Researcher: The target is a GYD family protein from Burkholderia. Its site spans a helix rich in histidines and charged residues and the neighbouring strands, which offer backbone groups and aromatic rings. How can a 90-residue minibinder cover the greasy parts while satisfying the polar ones?

The target sequence is: MPAFVMLTRLSSDAVKTPGKLAELEHHAIHRLQKTCGPVEWVHNFALMGGYDYLDIFIAPDLDTAFKISAGMRTLGHASVEIFPAVDWKTFKALVATLG

The starting binder is: SSSSEEENRRLAKIAPVFSRRLLKIVKKGGDNKKELKKVLKEFKKSAKKEGISEDNEEYSYFVFSVESLESKNERLRDGAAAAFESYVKN

Backbone model:
Amino acid sequence: MPAFVMLTRLSSDAVKTPGKLAELEHHAIHRLQKTCGPVEWVHNFALMGGYDYLDIFIAPDLDTAFKISAGMRTLGHASVEIFPAVDWKTFKALVATLG
Amino acid sequence: SSSSEEENRRLAKIAPVFSRRLLKIVKKGGDNKKELKKVLKEFKKSAKKEGISEDNEEYSYFVFSVESLESKNERLRDGAAAAFESYVKN
């Protein structure tokens, strides 16, 4: 199943209540899972730059990733950018065919 | 009668007891899948006796939160713990 990288920026309203972020995100993931289907969250990082989170998830198709992107944007506590991704081993195999 | 608001009040009555049990199981650690499934079954039975629909959003959220405790993803486990702590405080 394809992998995706999601970069998240929290809204100003979300950062005003930092003690509730885990619960807010848990509610958001629940609503997204109900509408978008199950996804596997493989890696999760907090970032020190212009983005707040980096998450890597596995989803069955691009439509699911689009629904997650749109769903996150409609929830209002964060904005997201989502990128399709492949691991290094897969990338090497793909570029081996370019020769 | 089973309005969404009435069902939420009924869920709020039973959720703290189950939430305290779930938090204790998690705090204890170890392989706890069977214990979590047992508590979930008891929650579903109690919710059915209280007339809470499986379509109710708070019911769905509670079930999702129990399942999240079994996730390999720490963020999902932490979110579930926060949800249960919120039920206990209310």

Modeller: Every structure and outcome here is a computational prediction about the interface, not a measurement. Initially, the binder's helix 3 lays Y61 and F64 against the target helix around H26 and H30. In its helix 4, L76 touches target I29, and R75 forms salt bridges with target E25 and D55.

Researcher: Take S65N, in binder helix 3, where the serine hydrogen-bonds to target H26. How should this mutant rank against the starting design?

Modeller: Far below it in predicted binding. The model finds no reliable placement for the mutant. Asparagine can also hydrogen-bond, but its larger amide may fit poorly beside H26. The starting design remains the running best.

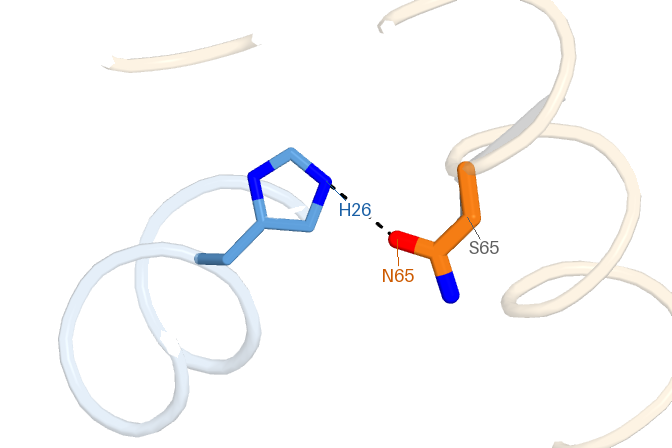
S65N beside target H26, with the old side chain gray, the new one orange and target residues blue. These views use one predicted model apiece and draw its polar contacts as dashes; some don't hold up in repeat predictions, and the text doesn't count them.

Researcher: Binder S60, in the same helix, hydrogen-bonds to target H30. Does S60Q bring stronger binding?

Modeller: No, predicted binding roughly matches the running best. The longer glutamine hydrogen-bonds to target K34 instead, apparently an even trade. Serine stays.

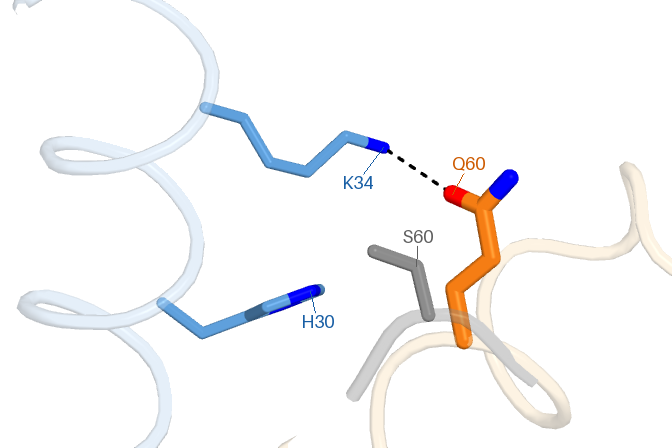
S60Q with target H30 and K34.

Researcher: E74S/G79A changes binder helix 4. E74 has no steady contact, and G79 only grazes target A22 and H26. What happens to predicted affinity?

Modeller: It rises, and this mutant becomes the running best. S74 hydrogen-bonds to target N44, including through the backbone, while A79 rests against target H26. Elsewhere, binder Y61 and S68 gain hydrogen bonds to H26 as S65 loses its own. Binder S86 lets go of target E23, and R75 stops packing against N44. The new bonds to N44 or alanine's packing and helix preference could explain the gain; this pair cannot separate them.

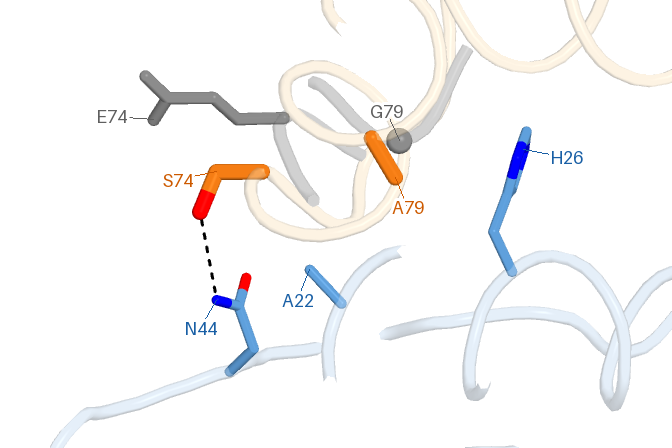
E74S/G79A with target A22, H26 and N44.

Researcher: Consider E57R/L76I/A80R. In binder helix 3, E57 forms a salt bridge with target K34. In helix 4, L76 sits against target H26, I29 and W41, and A80 brushes H26. Is the combination tolerated?

Modeller: No, predicted affinity drops sharply, and no credible complex emerges. Arginine at 57 would face a like charge, isoleucine branches close to the backbone, and arginine at 80 adds bulk. Any could be responsible, and none is kept.

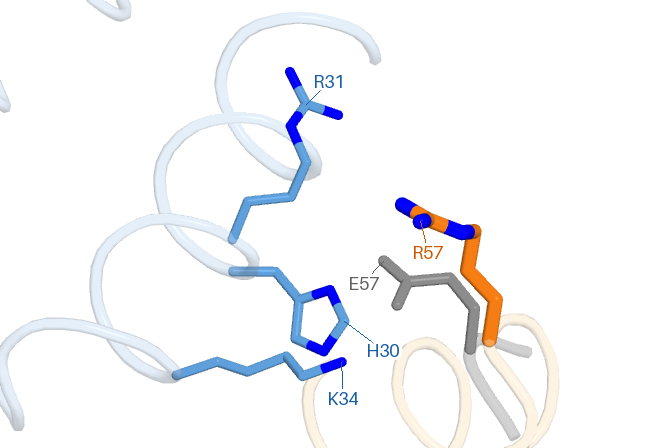
E57R, laid onto the earlier design's pose, with target H30, R31 and K34.

Researcher: Binder R75 pairs with target E25 and D55 and leans on target Y53. Is the effect of R75I positive, negative or null?

Modeller: Strongly negative in the prediction, with the binder's position left uncertain. Isoleucine cannot form salt bridges, so it probably leaves those carboxylates without a partner. Arginine stays.

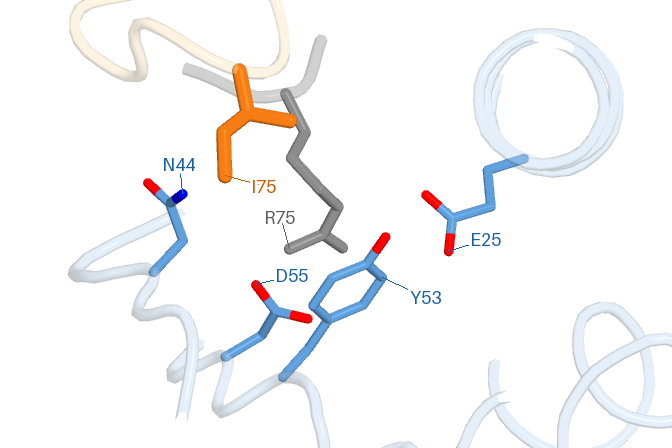
R75I, laid onto the earlier design's pose, with target E25, N44, Y53 and D55.

Researcher: In Y61E/N73R/S74K, binder Y61 starts out against target H26, H27 and H30, hydrogen-bonding to H26 and H30. The binder's loop residue N73 touches target W41 and N44, and S74 bonds to N44. True or false: this mutant binds less tightly than the running best.

Modeller: True, it is predicted to bind far less tightly, and is dropped. It has no dependable docked structure. Losing the aromatic ring could hurt, as could crowding long cations near N44, but the blame cannot be assigned.

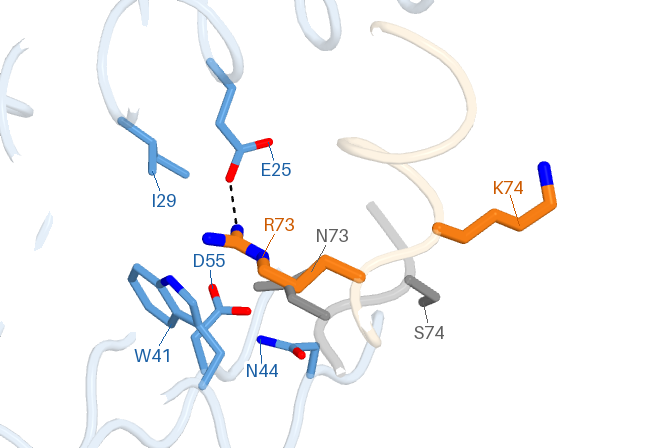
N73R and S74K with target E25, I29, W41, N44 and D55.

Researcher: S60Q comes up again, now on the E74S/G79A background, with binder S60 still bonded to target H30. Where does it rank?

Modeller: Far below the running best in predicted binding. A substitution that was neutral earlier now leaves the model unable to place the binder with confidence. The contacts do not explain the difference, so serine stays, and tolerance on one background evidently need not transfer to another.

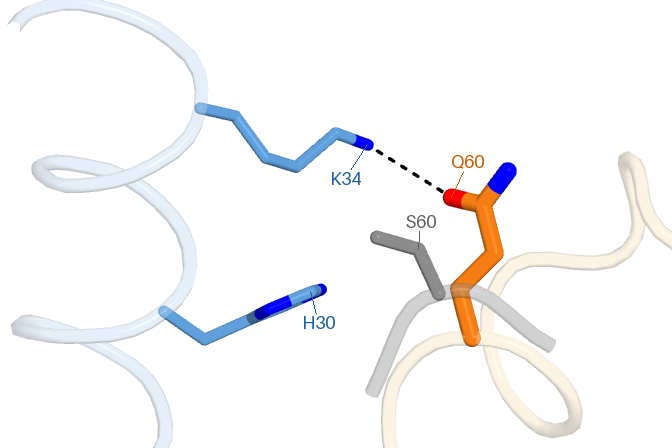
S60Q with target H30 and K34.

Researcher: Binder A80 makes only glancing contact with target H26. Does A80Q alone strengthen binding?

Modeller: No, predicted binding weakens greatly, with no convincing arrangement of the two proteins. A residue with little contact may still have little room, or alanine may be supporting the binder's helix. It is retained.

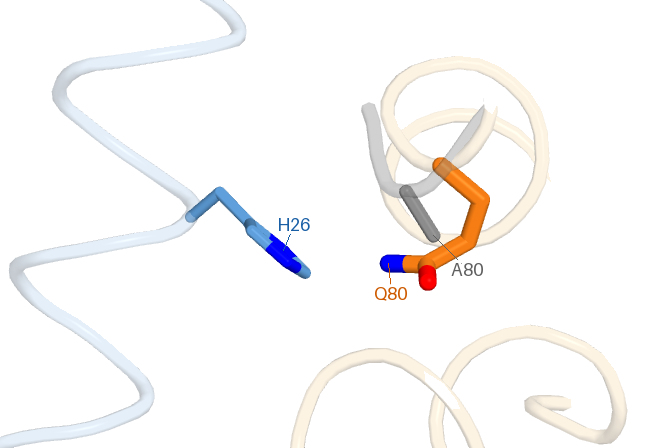
A80Q beside target H26.

Researcher: A79G removes the binder methyl group resting on target H26. How does predicted affinity change?

Modeller: It holds about steady. Glycine only skims target A22 and H26. Binder S65 takes over hydrogen bonding to H26 from Y61 and S68, and binder N73 bonds to target N44 and the W41 backbone. Since this mutant keeps only E74S from the earlier pair, that substitution probably supplied most of the gain. The running best keeps A79.

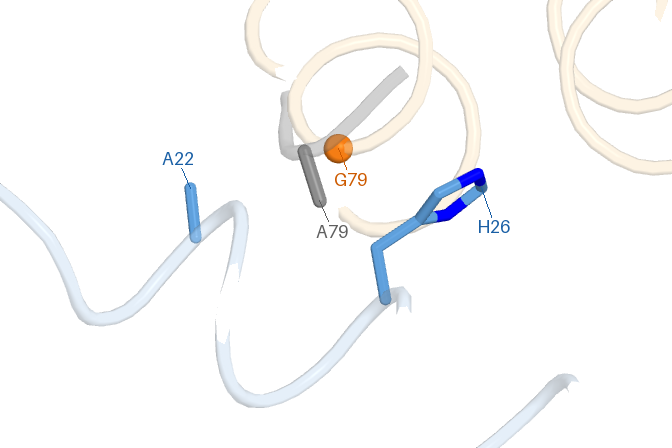
A79G with target A22 and H26.

Researcher: Y61L replaces the binder tyrosine lying across target H26, H27 and H30. Is it tolerated without loss of affinity?

Modeller: No, much of the predicted affinity is lost, and the docking becomes unreliable. Leucine is hydrophobic but has neither a flat ring to lay against histidines nor a hydroxyl to bond with H26. Hydrophobicity alone seems insufficient, so tyrosine stays.

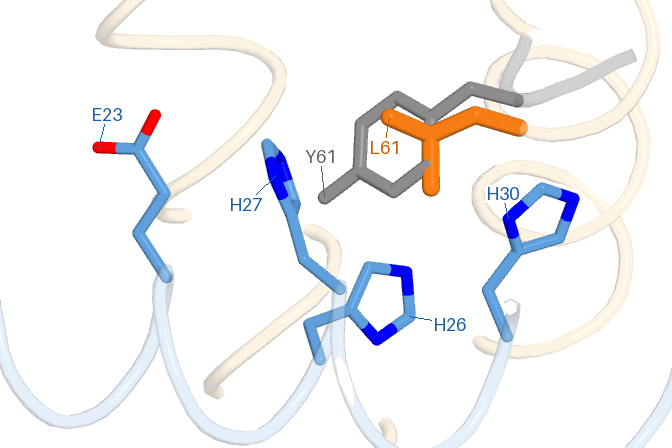
Y61L with target E23, H26, H27 and H30.

Researcher: R75K/A79V alters the binder arginine that meets target E25, D55 and Y53, and the alanine against target H26. Is the effect positive, negative or null?

Modeller: Negative, by a wide predicted margin, and no trustworthy binding mode remains. Lysine keeps the charge but lacks the broad guanidinium group suited to bridging carboxylates. Valine adds branching in what may be a tight space. Either could account for the loss, and both are discarded.

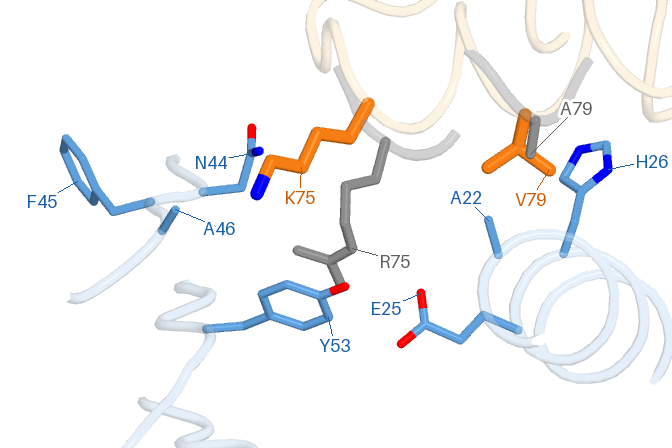
R75K/A79V, laid onto the earlier design's pose, with target A22, E25, H26, N44 and Y53.

Researcher: Binder L76 nestles among target H26, I29 and W41. True or false: the L76M mutant binds less tightly.

Modeller: False, it is predicted to bind more tightly and becomes the running best. Methionine touches the same residues, so new partners do not explain the gain. Its flexible, unbranched chain and polarizable sulfur may fit better between the rings and I29.

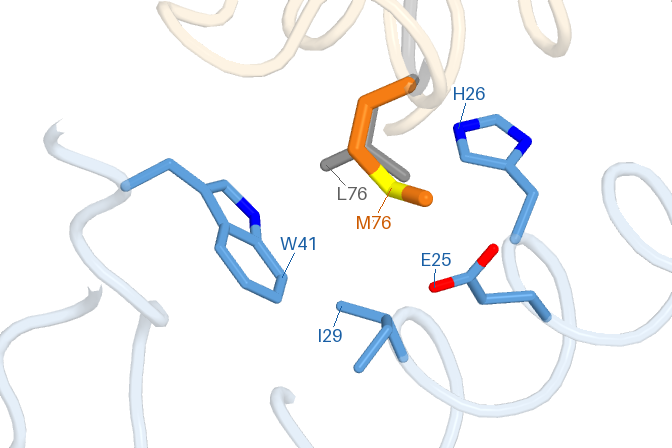
L76M with target E25, H26, I29 and W41.

Researcher: In the binder loop, N73 now touches target W41 and N44 and hydrogen-bonds to target D55. How should N73H rank?

Modeller: Far below the running best, according to the prediction. Histidine bonds to the backbone of W41 but gives up asparagine's other contacts. Binder Y61 and S68 also lose their hydrogen bonds to target H26, while S65 regains one. In this loop as it stands, the ring seems to shift the binder's seating. The substitution is not carried forward.

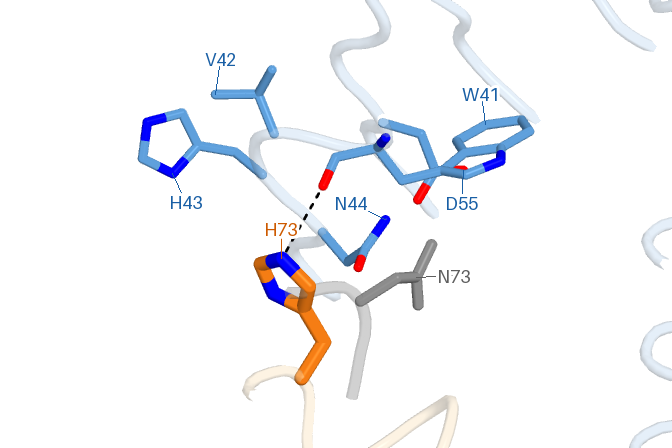
N73H with target W41, V42, H43, N44 and D55.

Researcher: Does A79L, at the binder alanine lying against target H26, bring stronger binding?

Modeller: No, modelled binding is much weaker, with no well-defined complex. Glycine and alanine both work here, while the mutants carrying valine or leucine fare poorly. That suggests the helices approach too closely for a larger side chain, and alanine stays.

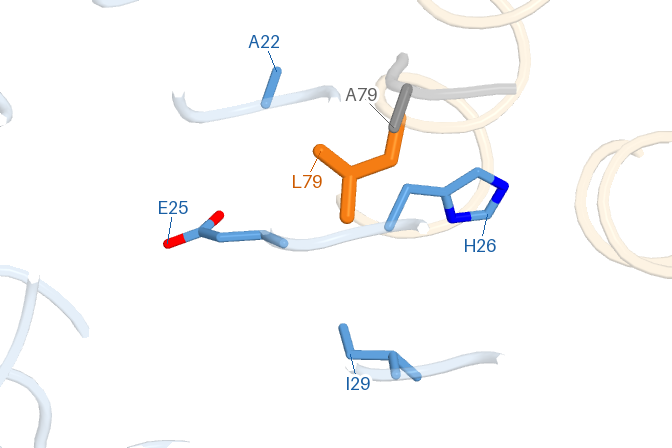
A79L with target A22, E25, H26 and I29.

Researcher: Further along binder helix 4, S86 now has no lasting contact with the target. What does S86K do to predicted affinity?

Modeller: Predicted affinity rises, giving a new running best. Lysine forms a salt bridge with target E23. Its length and positive charge probably let it engage a carboxylate that serine no longer holds.

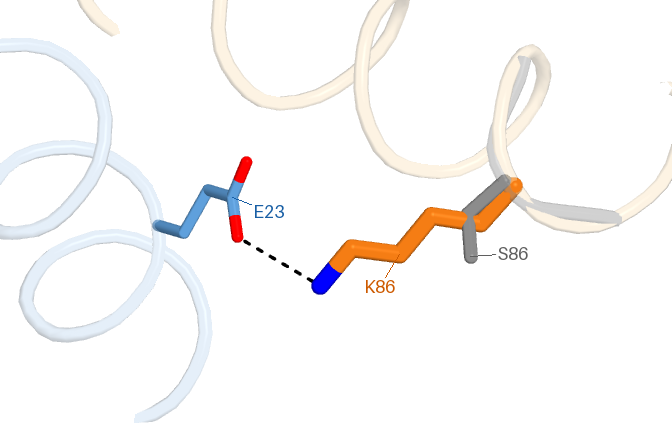
S86K with target E23.

Researcher: Take E57D/S71Y/N73H. Binder E57 pairs with target K34. In the binder loop, S71 hardly reaches target W41, while N73 touches W41 and N44 and bonds to target D55. Is this tolerated?

Modeller: Yes, and predicted affinity even improves, so all three are kept. D57 preserves the salt bridge. Y71 lies against target E40 and W41 and hydrogen-bonds to the backbone of target V39. H73 now makes a backbone-to-backbone bond with W41, packs against W41, H43 and N44, and bonds to N44 and D55. Binder R75 adds contact with target A22 and a backbone hydrogen bond with N44.

N73H alone scores poorly, so context matters. Tyrosine may hold the loop where histidine fits, but no mutant isolates that effect, and the background now includes K86 too.

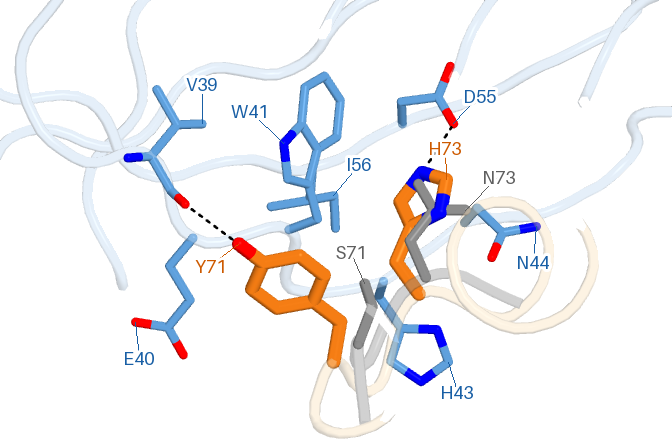
S71Y and N73H with target V39, E40, W41, H43, N44 and D55.

Researcher: Which design is best overall?

Modeller: That last mutant, which carries E57D/S71Y/N73H/E74S/L76M/G79A/S86K relative to the start. Its predicted binding is far better than the starting design's, and its interface is confidently modelled.

Its sequence is: SSSSEEENRRLAKIAPVFSRRLLKIVKKGGDNKKELKKVLKEFKKSAKKEGISEDNDEYSYFVFSVESLEYKHSRMRDAAAAAFEKYVKN

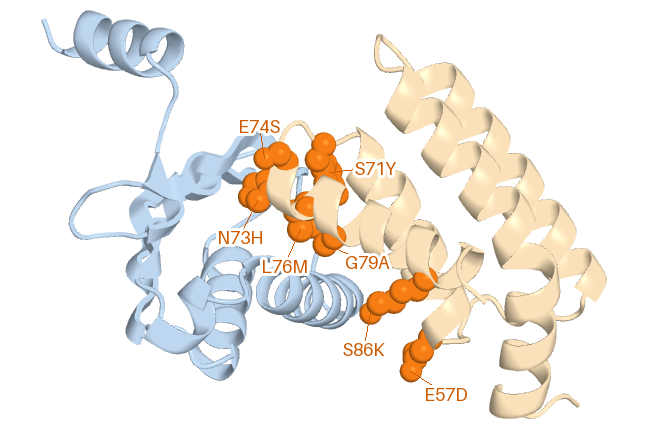
The final complex, with the target pale blue, the binder pale orange and side chains that differ from the start as orange spheres.

Researcher: What does this target want from a binder?

Modeller: Along the target helix, the predictions favor aromatic side chains: binder Y61 across H26, H27 and H30, with F64, never varied, against H26, I29 and H30. They favor methionine at binder 76, among target H26, I29 and W41. They also favor complementary charges, with R75 for target E25 and D55, K86 for target E23, and an acidic residue at 57 for target K34. Along the target strand, they favor a small polar S74 beside N44, and Y71 together with H73 around W41.

They argue against enlarging binder positions 60, 65, 79 and 80, replacing Y61 or R75 with an aliphatic residue, or introducing H73 on its own.